Mutating a minibinder against a Bet v I family protein

The target was a Bet v I/Major latex protein domain-containing protein from Selaginella moellendorffii.

Target sequence: MGAPSPISREIQVALPPSKLWEALKDPQMLVKASNQAVVSIENVDGDAATVGNTRMVKFNTDLVPYPFIKEELTMIDESTHTIGVSVIEGGLVGTQVSSLKWKLTLKPEGEGSLLLWSLDYEPKVPGTEEVDKFADGFVASIKQVEAYVLSL

Starting binder sequence: GDEELEEIKPEVEAILAKNPKEIDKEEVERLIRKAIEYLAKNPDSKQARRVLRALFSALYVYYYYNN

A model of the two together, with the target as the first chain:
């Protein structure tokens, strides 16, 4: 396998950056917005919103093809609305990839936000199909958050 | 004004509350058409744009889970 293979997505969101940021930092909001796809997001180690914090995201396996991912917060910057995460266990890790990290930054765009998302990973298998599906899943989760907050 | 939108908001909320695999695509499309018709009469309606945006997001989510 070669060097890490970056993937990116740009997502237009009809929420101002501060509102989207608060939703993205709120595990209860993320669970509710997912409409049963995410069962829980539980702190495992370290303090919330602090680099090094790990948390367990558990999924409904009727909707998501793996039962959990364990995430480590690698970056959080309130002034730039930037979050960095490493998936350290579960999901595609161990079968499809040997490492998977992503980062998002929120920028103002009109009355809403542009979410700039990028993912770096080390492939264990040829092709990008499963990693692209993971990326599209992130886009879907952002659309769920957008729809949920807009309905309030 | 917004009375017409208030009539469809409960239906939109019901769709957005569903398990993604249980979303009725035809119902989402029907509500999109209603929101577009409302915007044609009320092109400055921010609420209608928000409703329409939520419905397109629901459609994206439908296709992601039901591809």
């Amino acid at each position: 396998m070669g060097a890490p293979s970056p993937i990116s997505r740009e997502i237009q969101v009809a929420l101002p950056p501060s509102k989207l940021w608060e939703a993205l930092k709120d595990p209860q909001m993320l669970v509710k917005a997912s409409n049963q796809a995410v069962v829980s997001i539980e702190n495992v180690d370290g303090d919330a919103a602090t680099v090094g914090n790990t948390r367990m995201v558990k999924f409904n396996t009727d909707l998501v093809p793996y039962p959990f991912i364990k995430e480590e917060l690698t970056m959080i910057d309130e002034s730039t609305h930037t979050i960095g995460v490493s998936v350290i266990e579960g999901g595609l890790v161990g079968t499809q990839v040997s490492s998977l990290k992503w980062k998002l930054t929120l920028k103002p765009e009109g009355e809403g936000s542009l979410l700039l998302w990028s993912l770096d990973y080390e492939p264990k298998v040829p092709g990008t199909e499963e990693v692209d599906k993971f990326a599209d899943g992130f886009v879907a989760s952002i659309k769920q958050v957008e729809a949920y907050v807009l309905s309030l | 004004g917004d009375e017409e939108l208030e009539e469809i908001k409960p239906e939109v909320e019901a769709i957005l509350a569903k398990n993604p695999k249980e979303i009725d695509k035809e119902e989402v499309e029907r509500l999109i058409r209603k929101a577009i018709e409302y915007l044609a009469k009320n092109p400055d309606s921010k609420q209608a744009r928000r409703v329409l945006r939520a419905l397109f997001s629901a459609l994206y989510v439908y296709y992601y889970y039901n591809n």

Every structure and outcome described here was predicted by computer, and none was measured in an experiment.

The first round tested Ala17Gly in the binder's first helix, where the alanine only grazed target Asn35. Predicted affinity increased, and the variant became the running best. Gly17 had the same marginal contact with Asn35, so the contacts did not explain the gain. Glycine allows backbone shapes that other residues do not, which may have helped where this helix gave way to a loop.

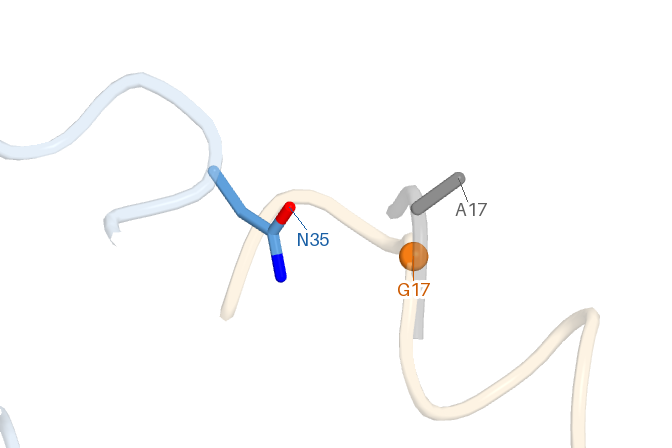
Ala17Gly is shown beside target Asn35, with the old side chain in gray, the new one in orange and the target in blue. Dashes in these pictures mark polar contacts in a single prediction; the text follows the consensus of the predictions, so the two can differ.

Round two combined Leu16Val + Arg53His. Binder Leu16 had hydrogen bonded through its backbone to target Asn35 and rested against Ala147. Arg53, in the binder's third helix, had touched target Ala14 and Glu146, with a salt bridge to the latter and a hydrogen bond to the backbone of Gln12. The modelled interaction got stronger, and both mutations were carried forward. Val16 kept the leucine's contacts and added target Ser151, while His53 retained only Ala14. Binder Ser57 now formed a hydrogen bond to Glu146. The shorter side chains may have let the helices sit together more comfortably, but this round could not assign the credit to either. It did show that a design could give up a salt bridge and still improve.

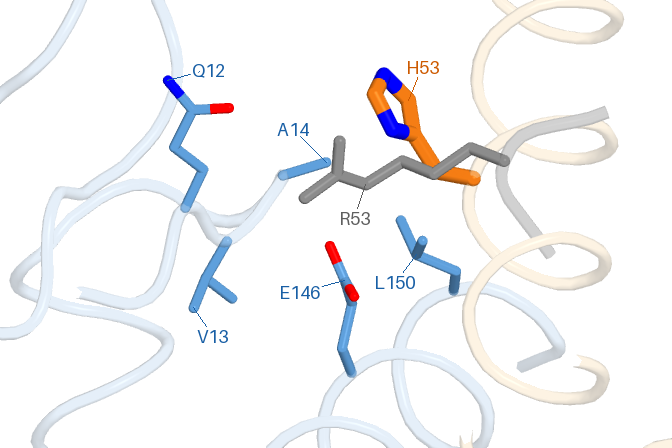
Arg53His is shown with target Gln12, Val13, Ala14, Glu146 and Leu150.

Next came Asn19Lys + Ser57Glu. Asn19, in the binder's loop, had hydrogen bonded to target Gln36 and touched Leu63, while Ser57, in the third helix, had lain against target Lys143 and bonded to Glu146. The pair was predicted to diminish binding greatly and was dropped. No reliable placement of the binder emerged, so there were no new contacts to read. A glutamate at 57 might have been crowded, or repelled by Glu146, and a lysine at 19 might have spoiled the loop's fit. Either mutation could have been responsible.

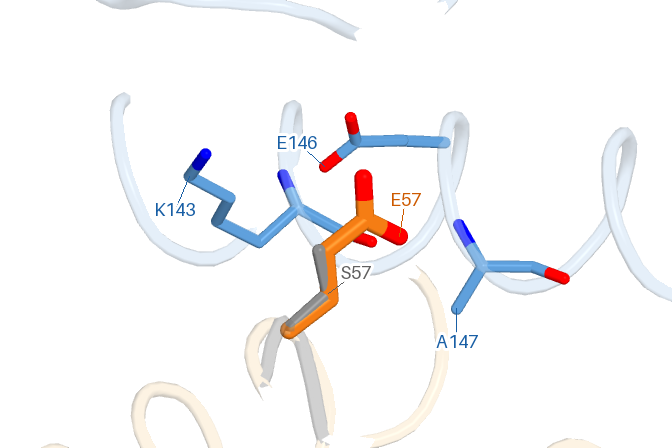
Ser57Glu, laid onto the earlier design's pose, is shown with target Lys143, Glu146 and Ala147.

In round four, Gly17Ala restored the original residue at a binder position that just brushed target Asn35. Predicted affinity was essentially unchanged, and the running best kept its glycine. The alanine brushed Asn35 in the same way. The advantage of glycine seen in the first round had therefore not reappeared once Val16 and His53 were present, suggesting that it depended on the rest of the design.

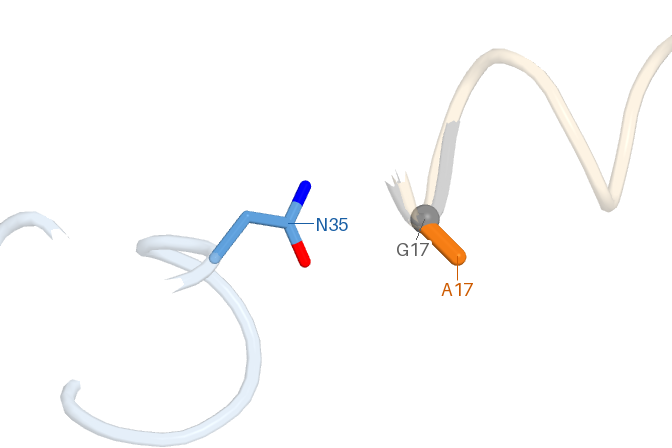
Gly17Ala is shown next to target Asn35.

Round five introduced His53Ser, replacing the binder ring that leaned on target Ala14. The modelled interaction got weaker, so histidine stayed. Serine made only glancing contact with target Ala14, Glu146 and Leu150, and binder Asn19 lost its contact with target Leu63. Position 53 probably needed enough bulk to reach the target surface, which serine was too short to supply.

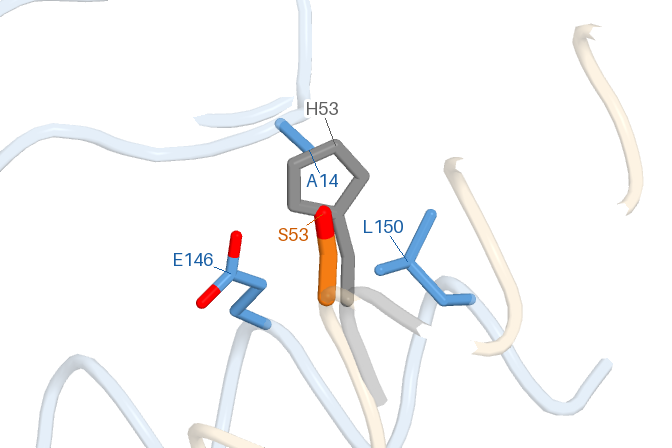
His53Ser is shown with target Ala14, Glu146 and Leu150.

The sixth round tested Tyr64Lys near the end of the binder's third helix. The tyrosine had covered target Lys133, Asp136, Gly137 and Ala140 and had hydrogen bonded to the backbone of Lys133. Predicted affinity decreased sharply, and the mutation was discarded. Lysine still reached Asp136 and Ala140, but the hydrogen bond and the contacts with Lys133 and Gly137 were gone. Elsewhere, binder Asn19 packed against target Gln36 in place of Leu63, and binder Arg50 came near the like charge of target Lys19. Glycine and alanine leave a shallow patch on a helix, and a flat aromatic ring probably covered it much better than a thin, flexible chain could.

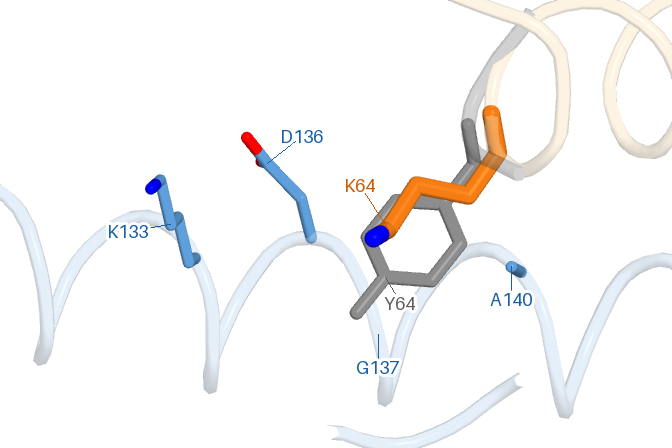
Tyr64Lys is shown with target Lys133, Asp136, Gly137 and Ala140.

Round seven returned to the binder glycine at the fringe of target Asn35, with Gly17Ser. This was predicted to diminish binding, and it was not kept. Serine hardly touched Asn35 either, but its neighbor, binder Val16, lost contact with target Ser151. Since alanine had been tolerated, the added hydroxyl may have nudged the end of the helix, although the contacts at 17 itself offered no explanation.

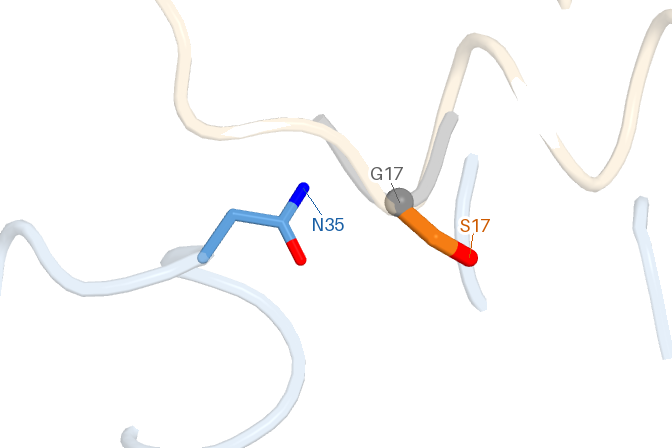
Gly17Ser is shown alongside target Asn35.

Lys18Glu, in round eight, reversed a charge in the binder's loop, at a residue whose backbone hydrogen bonded to target Asn35. The modelled interaction held about steady, and the running best stood. Glu18 made the same backbone bond. A contact made by the main chain can survive a change of side chain, which probably explained why the sign of the charge mattered so little.

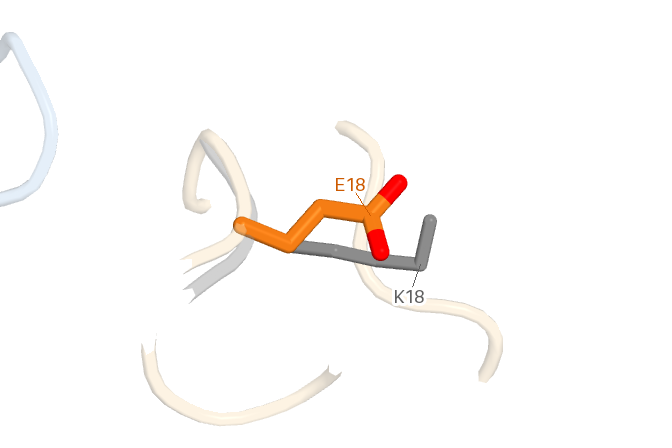
Lys18Glu is shown with no target residue close enough to be drawn.

Round nine tried Ser57Leu, exchanging the binder serine that touched target Lys143 and hydrogen bonded to Glu146 for a larger, nonpolar residue. Predicted affinity decreased steeply, and the serine remained. The variant could not be placed on the target with any confidence. Leucine carries no charge, so electrostatic repulsion could not account for this result. Either the hydrogen bond was important or the space between the helices was too tight.

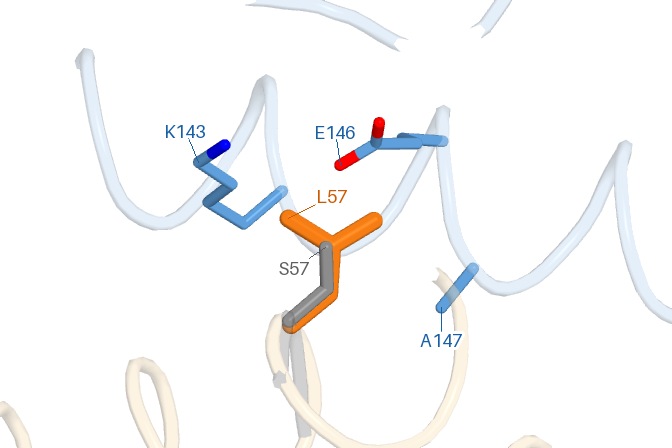
Ser57Leu, laid onto the earlier design's pose, is shown with target Lys143, Glu146 and Ala147.

The tenth round moved one turn along the binder's third helix to Val61Trp, where the valine had rested on target Gln144. The modelled interaction got much weaker, and the mutation was set aside. There was no trustworthy bound arrangement to inspect. The likely reason was that a compact valine fitted against the target helix, whereas the double ring of tryptophan held the two surfaces apart.

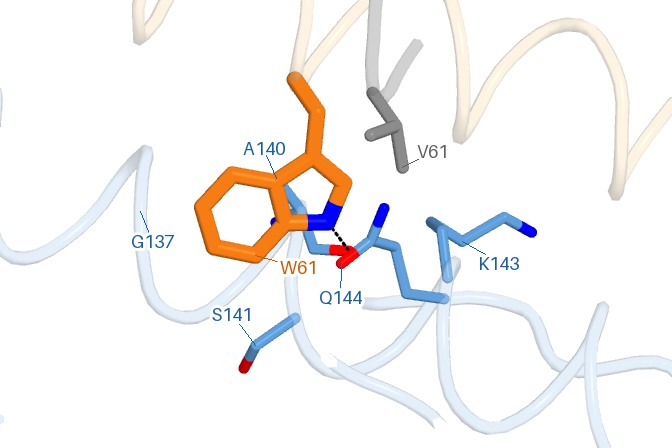
Val61Trp is shown with target Gly137, Ala140, Ser141, Lys143 and Gln144.

In round eleven, Tyr64Leu replaced the binder ring that hydrogen bonded to the backbone of target Lys133 and lay across that residue, Asp136, Gly137 and Ala140. It was predicted to diminish binding severely, so tyrosine was retained. How this variant would sit on the target was left uncertain. Taken with the lysine result, this suggested that neither length nor nonpolar character was enough. Both replacements lacked the ring and the hydroxyl, so the separate worth of those two features remained unknown.

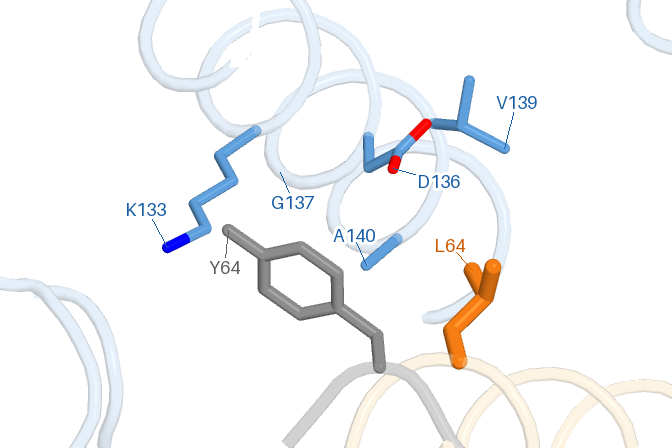
Tyr64Leu is shown with target Lys133, Asp136, Gly137, Val139 and Ala140.

Round twelve put Ser57Trp at the binder site that touched target Lys143 and bonded to Glu146. A large decrease in predicted affinity followed, and the running best was unchanged. Once again the prediction did not settle on a dependable complex. Glutamate, leucine and tryptophan differ widely in chemistry, but all are larger than serine, which made crowding a plausible common cause. The loss of the serine hydroxyl was still an alternative.

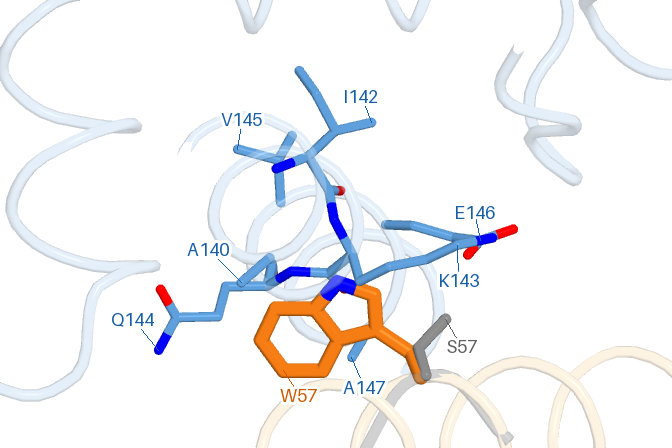
Ser57Trp, laid onto the earlier design's pose, is shown with target Ala140, Lys143, Gln144, Glu146 and Ala147 among the surrounding residues.

Round thirteen tested Arg50His in the binder's third helix. The arginine had lain along target Leu150 and hydrogen bonded to its backbone. The modelled interaction got weaker, and arginine was kept. Histidine still touched Leu150 but made no hydrogen bond, and binder Asn19 again lost target Leu63. Backbone carbonyls near the end of a helix are often free to accept hydrogen bonds, and the long arginine could probably reach one that histidine could not.

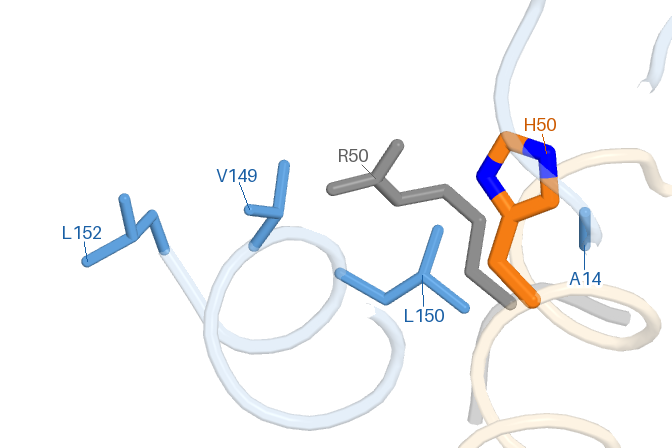
Arg50His is shown with target Ala14, Val149, Leu150 and Leu152.

Val16Leu, in round fourteen, restored the binder's starting residue in place of a valine that touched target Ala147 and Ser151 and bonded through its backbone to Asn35. Predicted affinity decreased greatly, so valine stayed. Leucine kept the Asn35 bond and the Ala147 contact but lost Ser151, and binder Arg50 lost its hydrogen bond to the backbone of target Leu150. The longer side chain may have shifted the binder against the end of the target helix. This reversal isolated one half of round two and showed that valine mattered when His53 was present. Whether histidine itself improved on arginine was still untested.

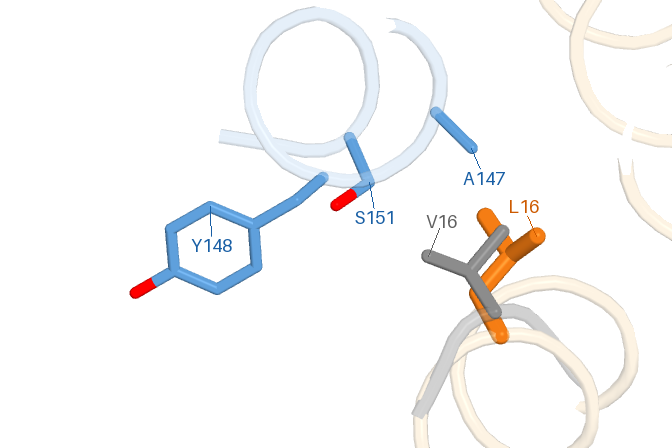
Val16Leu is shown with target Ala147, Tyr148 and Ser151.

Round fifteen made Lys21Val in the binder's loop, where the lysine had hydrogen bonded to the backbone of target Asp62 and leaned on Leu63. The mutation was predicted to diminish binding and was left behind. Valine preserved the Leu63 contact, but the hydrogen bond disappeared, as did the contact between binder Asn19 and Leu63. Lysine apparently did two jobs, offering a nonpolar stem to the leucine and an amino group to the backbone, and valine could do only the first.

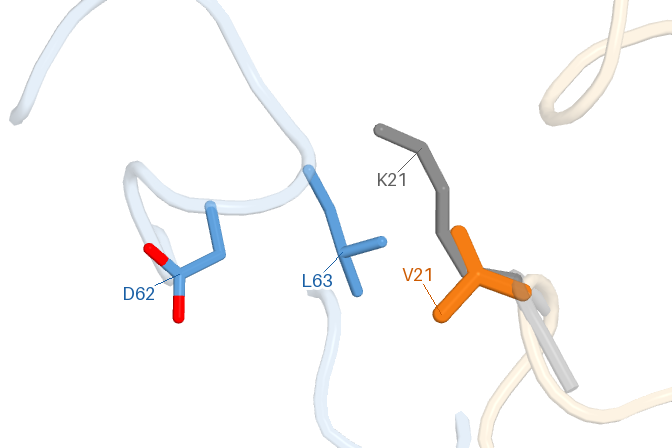
Lys21Val is shown with target Asp62 and Leu63.

The sixteenth round tested Ser57Ala, removing the hydroxyl from the binder residue that touched target Lys143 and hydrogen bonded to Glu146. The modelled interaction got stronger, and this variant became the running best. Ala57 gave up the hydrogen bond, kept Lys143 and gained contact with target Ala147. The bond was evidently dispensable, which left size as the more likely explanation for the earlier losses with leucine and tryptophan, and perhaps glutamate. Alanine also favors helices, and its methyl group probably suited the close approach to Ala147.

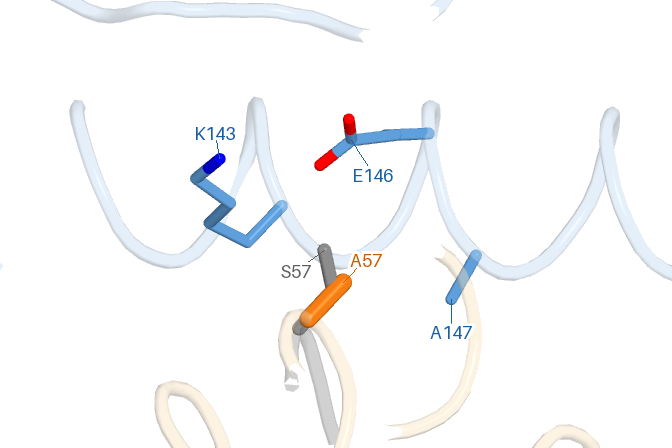
Ser57Ala is shown with target Lys143, Glu146 and Ala147.

In round seventeen, Ala58Ile enlarged the adjacent binder residue, which had only skimmed target Ala147. Predicted affinity stayed about level, and the mutation was not adopted. Isoleucine also just skimmed Ala147. Binder Val16 gained contact with target Tyr148, and binder Ala57 with Glu146, but these additions brought no clear benefit. Position 58 seemed to lie at the edge of the interface, with room that position 57 lacked.

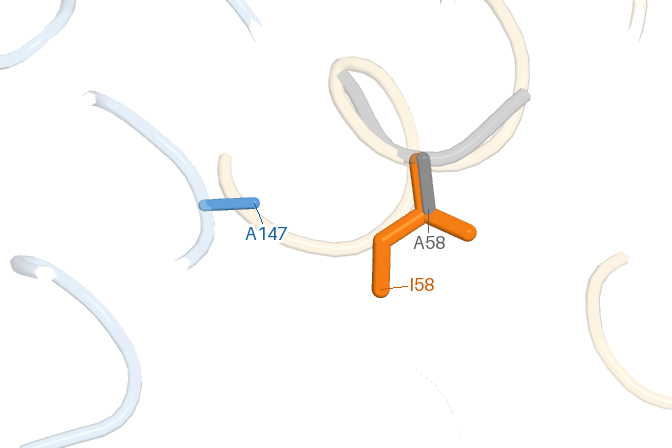
Ala58Ile is shown near target Ala147.

Round eighteen applied Lys18Ala to the binder loop residue whose backbone bonded to target Asn35. This was predicted to leave binding much as it was, and the running best kept its lysine. Alanine maintained the backbone bond. With positive, negative and small neutral residues all behaving alike, the side chain at 18 appeared to contribute little.

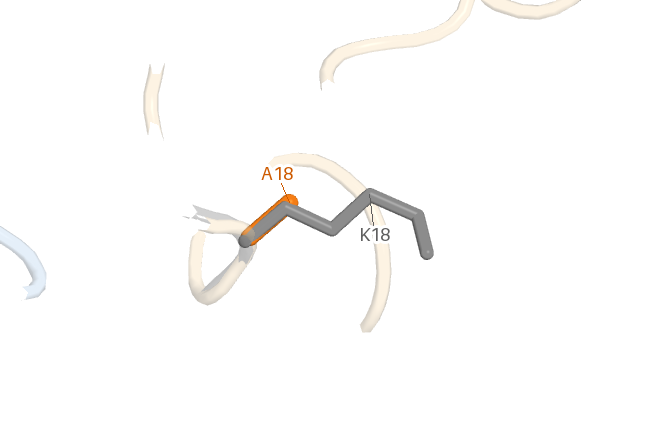
Lys18Ala is shown without target residues, as none lies close enough to be drawn.

The best design overall was the one from round sixteen, carrying Leu16Val + Ala17Gly + Arg53His + Ser57Ala. Its predicted affinity was far higher than that of the starting binder, and its interface was modelled with confidence.

Final binder sequence: GDEELEEIKPEVEAIVGKNPKEIDKEEVERLIRKAIEYLAKNPDSKQARRVLHALFAALYVYYYYNN

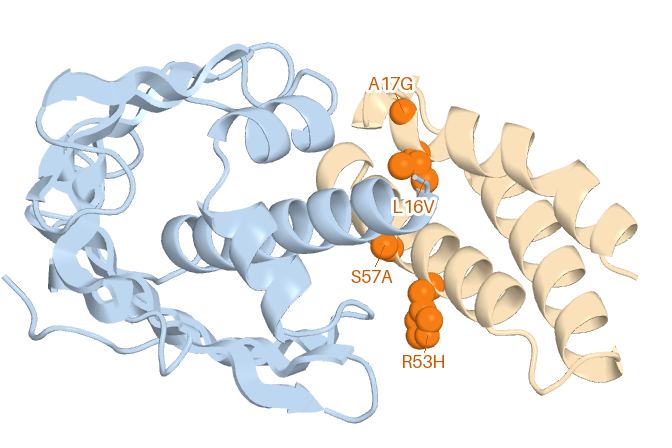
The whole final complex is shown with the target in pale blue, the binder in pale orange and the side chains that differ from the start as orange spheres.

For this target, the predictions favored a binder helix lying close along the target helix from Lys133 to Ser151. At its middle they favored small side chains: alanine at binder position 57, against target Lys143 and Ala147, and valine over tryptophan at 61, against Lys143 and Gln144. At one end, binder position 64 did best with tyrosine, covering target Gly137 and Ala140 and bonding to the backbone of Lys133. At the other, the predictions preferred arginine at binder position 50 to reach the backbone of target Leu150, histidine over serine at 53 to meet Ala14, and valine over leucine at 16 to fit against Ala147 and Ser151. Binder Pro20, Ala54, Tyr60 and Tyr65 also touched the target but were never varied.

The binder's loop supplied a second anchor, with Lys21 favored for bonding to the backbone of target Asp62 while touching Leu63. Binder Asn19 met target Gln36 and Leu63, though it was never mutated alone. Binder positions 18 and 58 tolerated the changes tried, and 17 accepted glycine or alanine but fared worse with serine. Above all, the predictions argued against adding bulk at binder positions 16, 57 and 61, replacing Tyr64, or shortening the side chains at 21 and 50 that reached the target's backbone.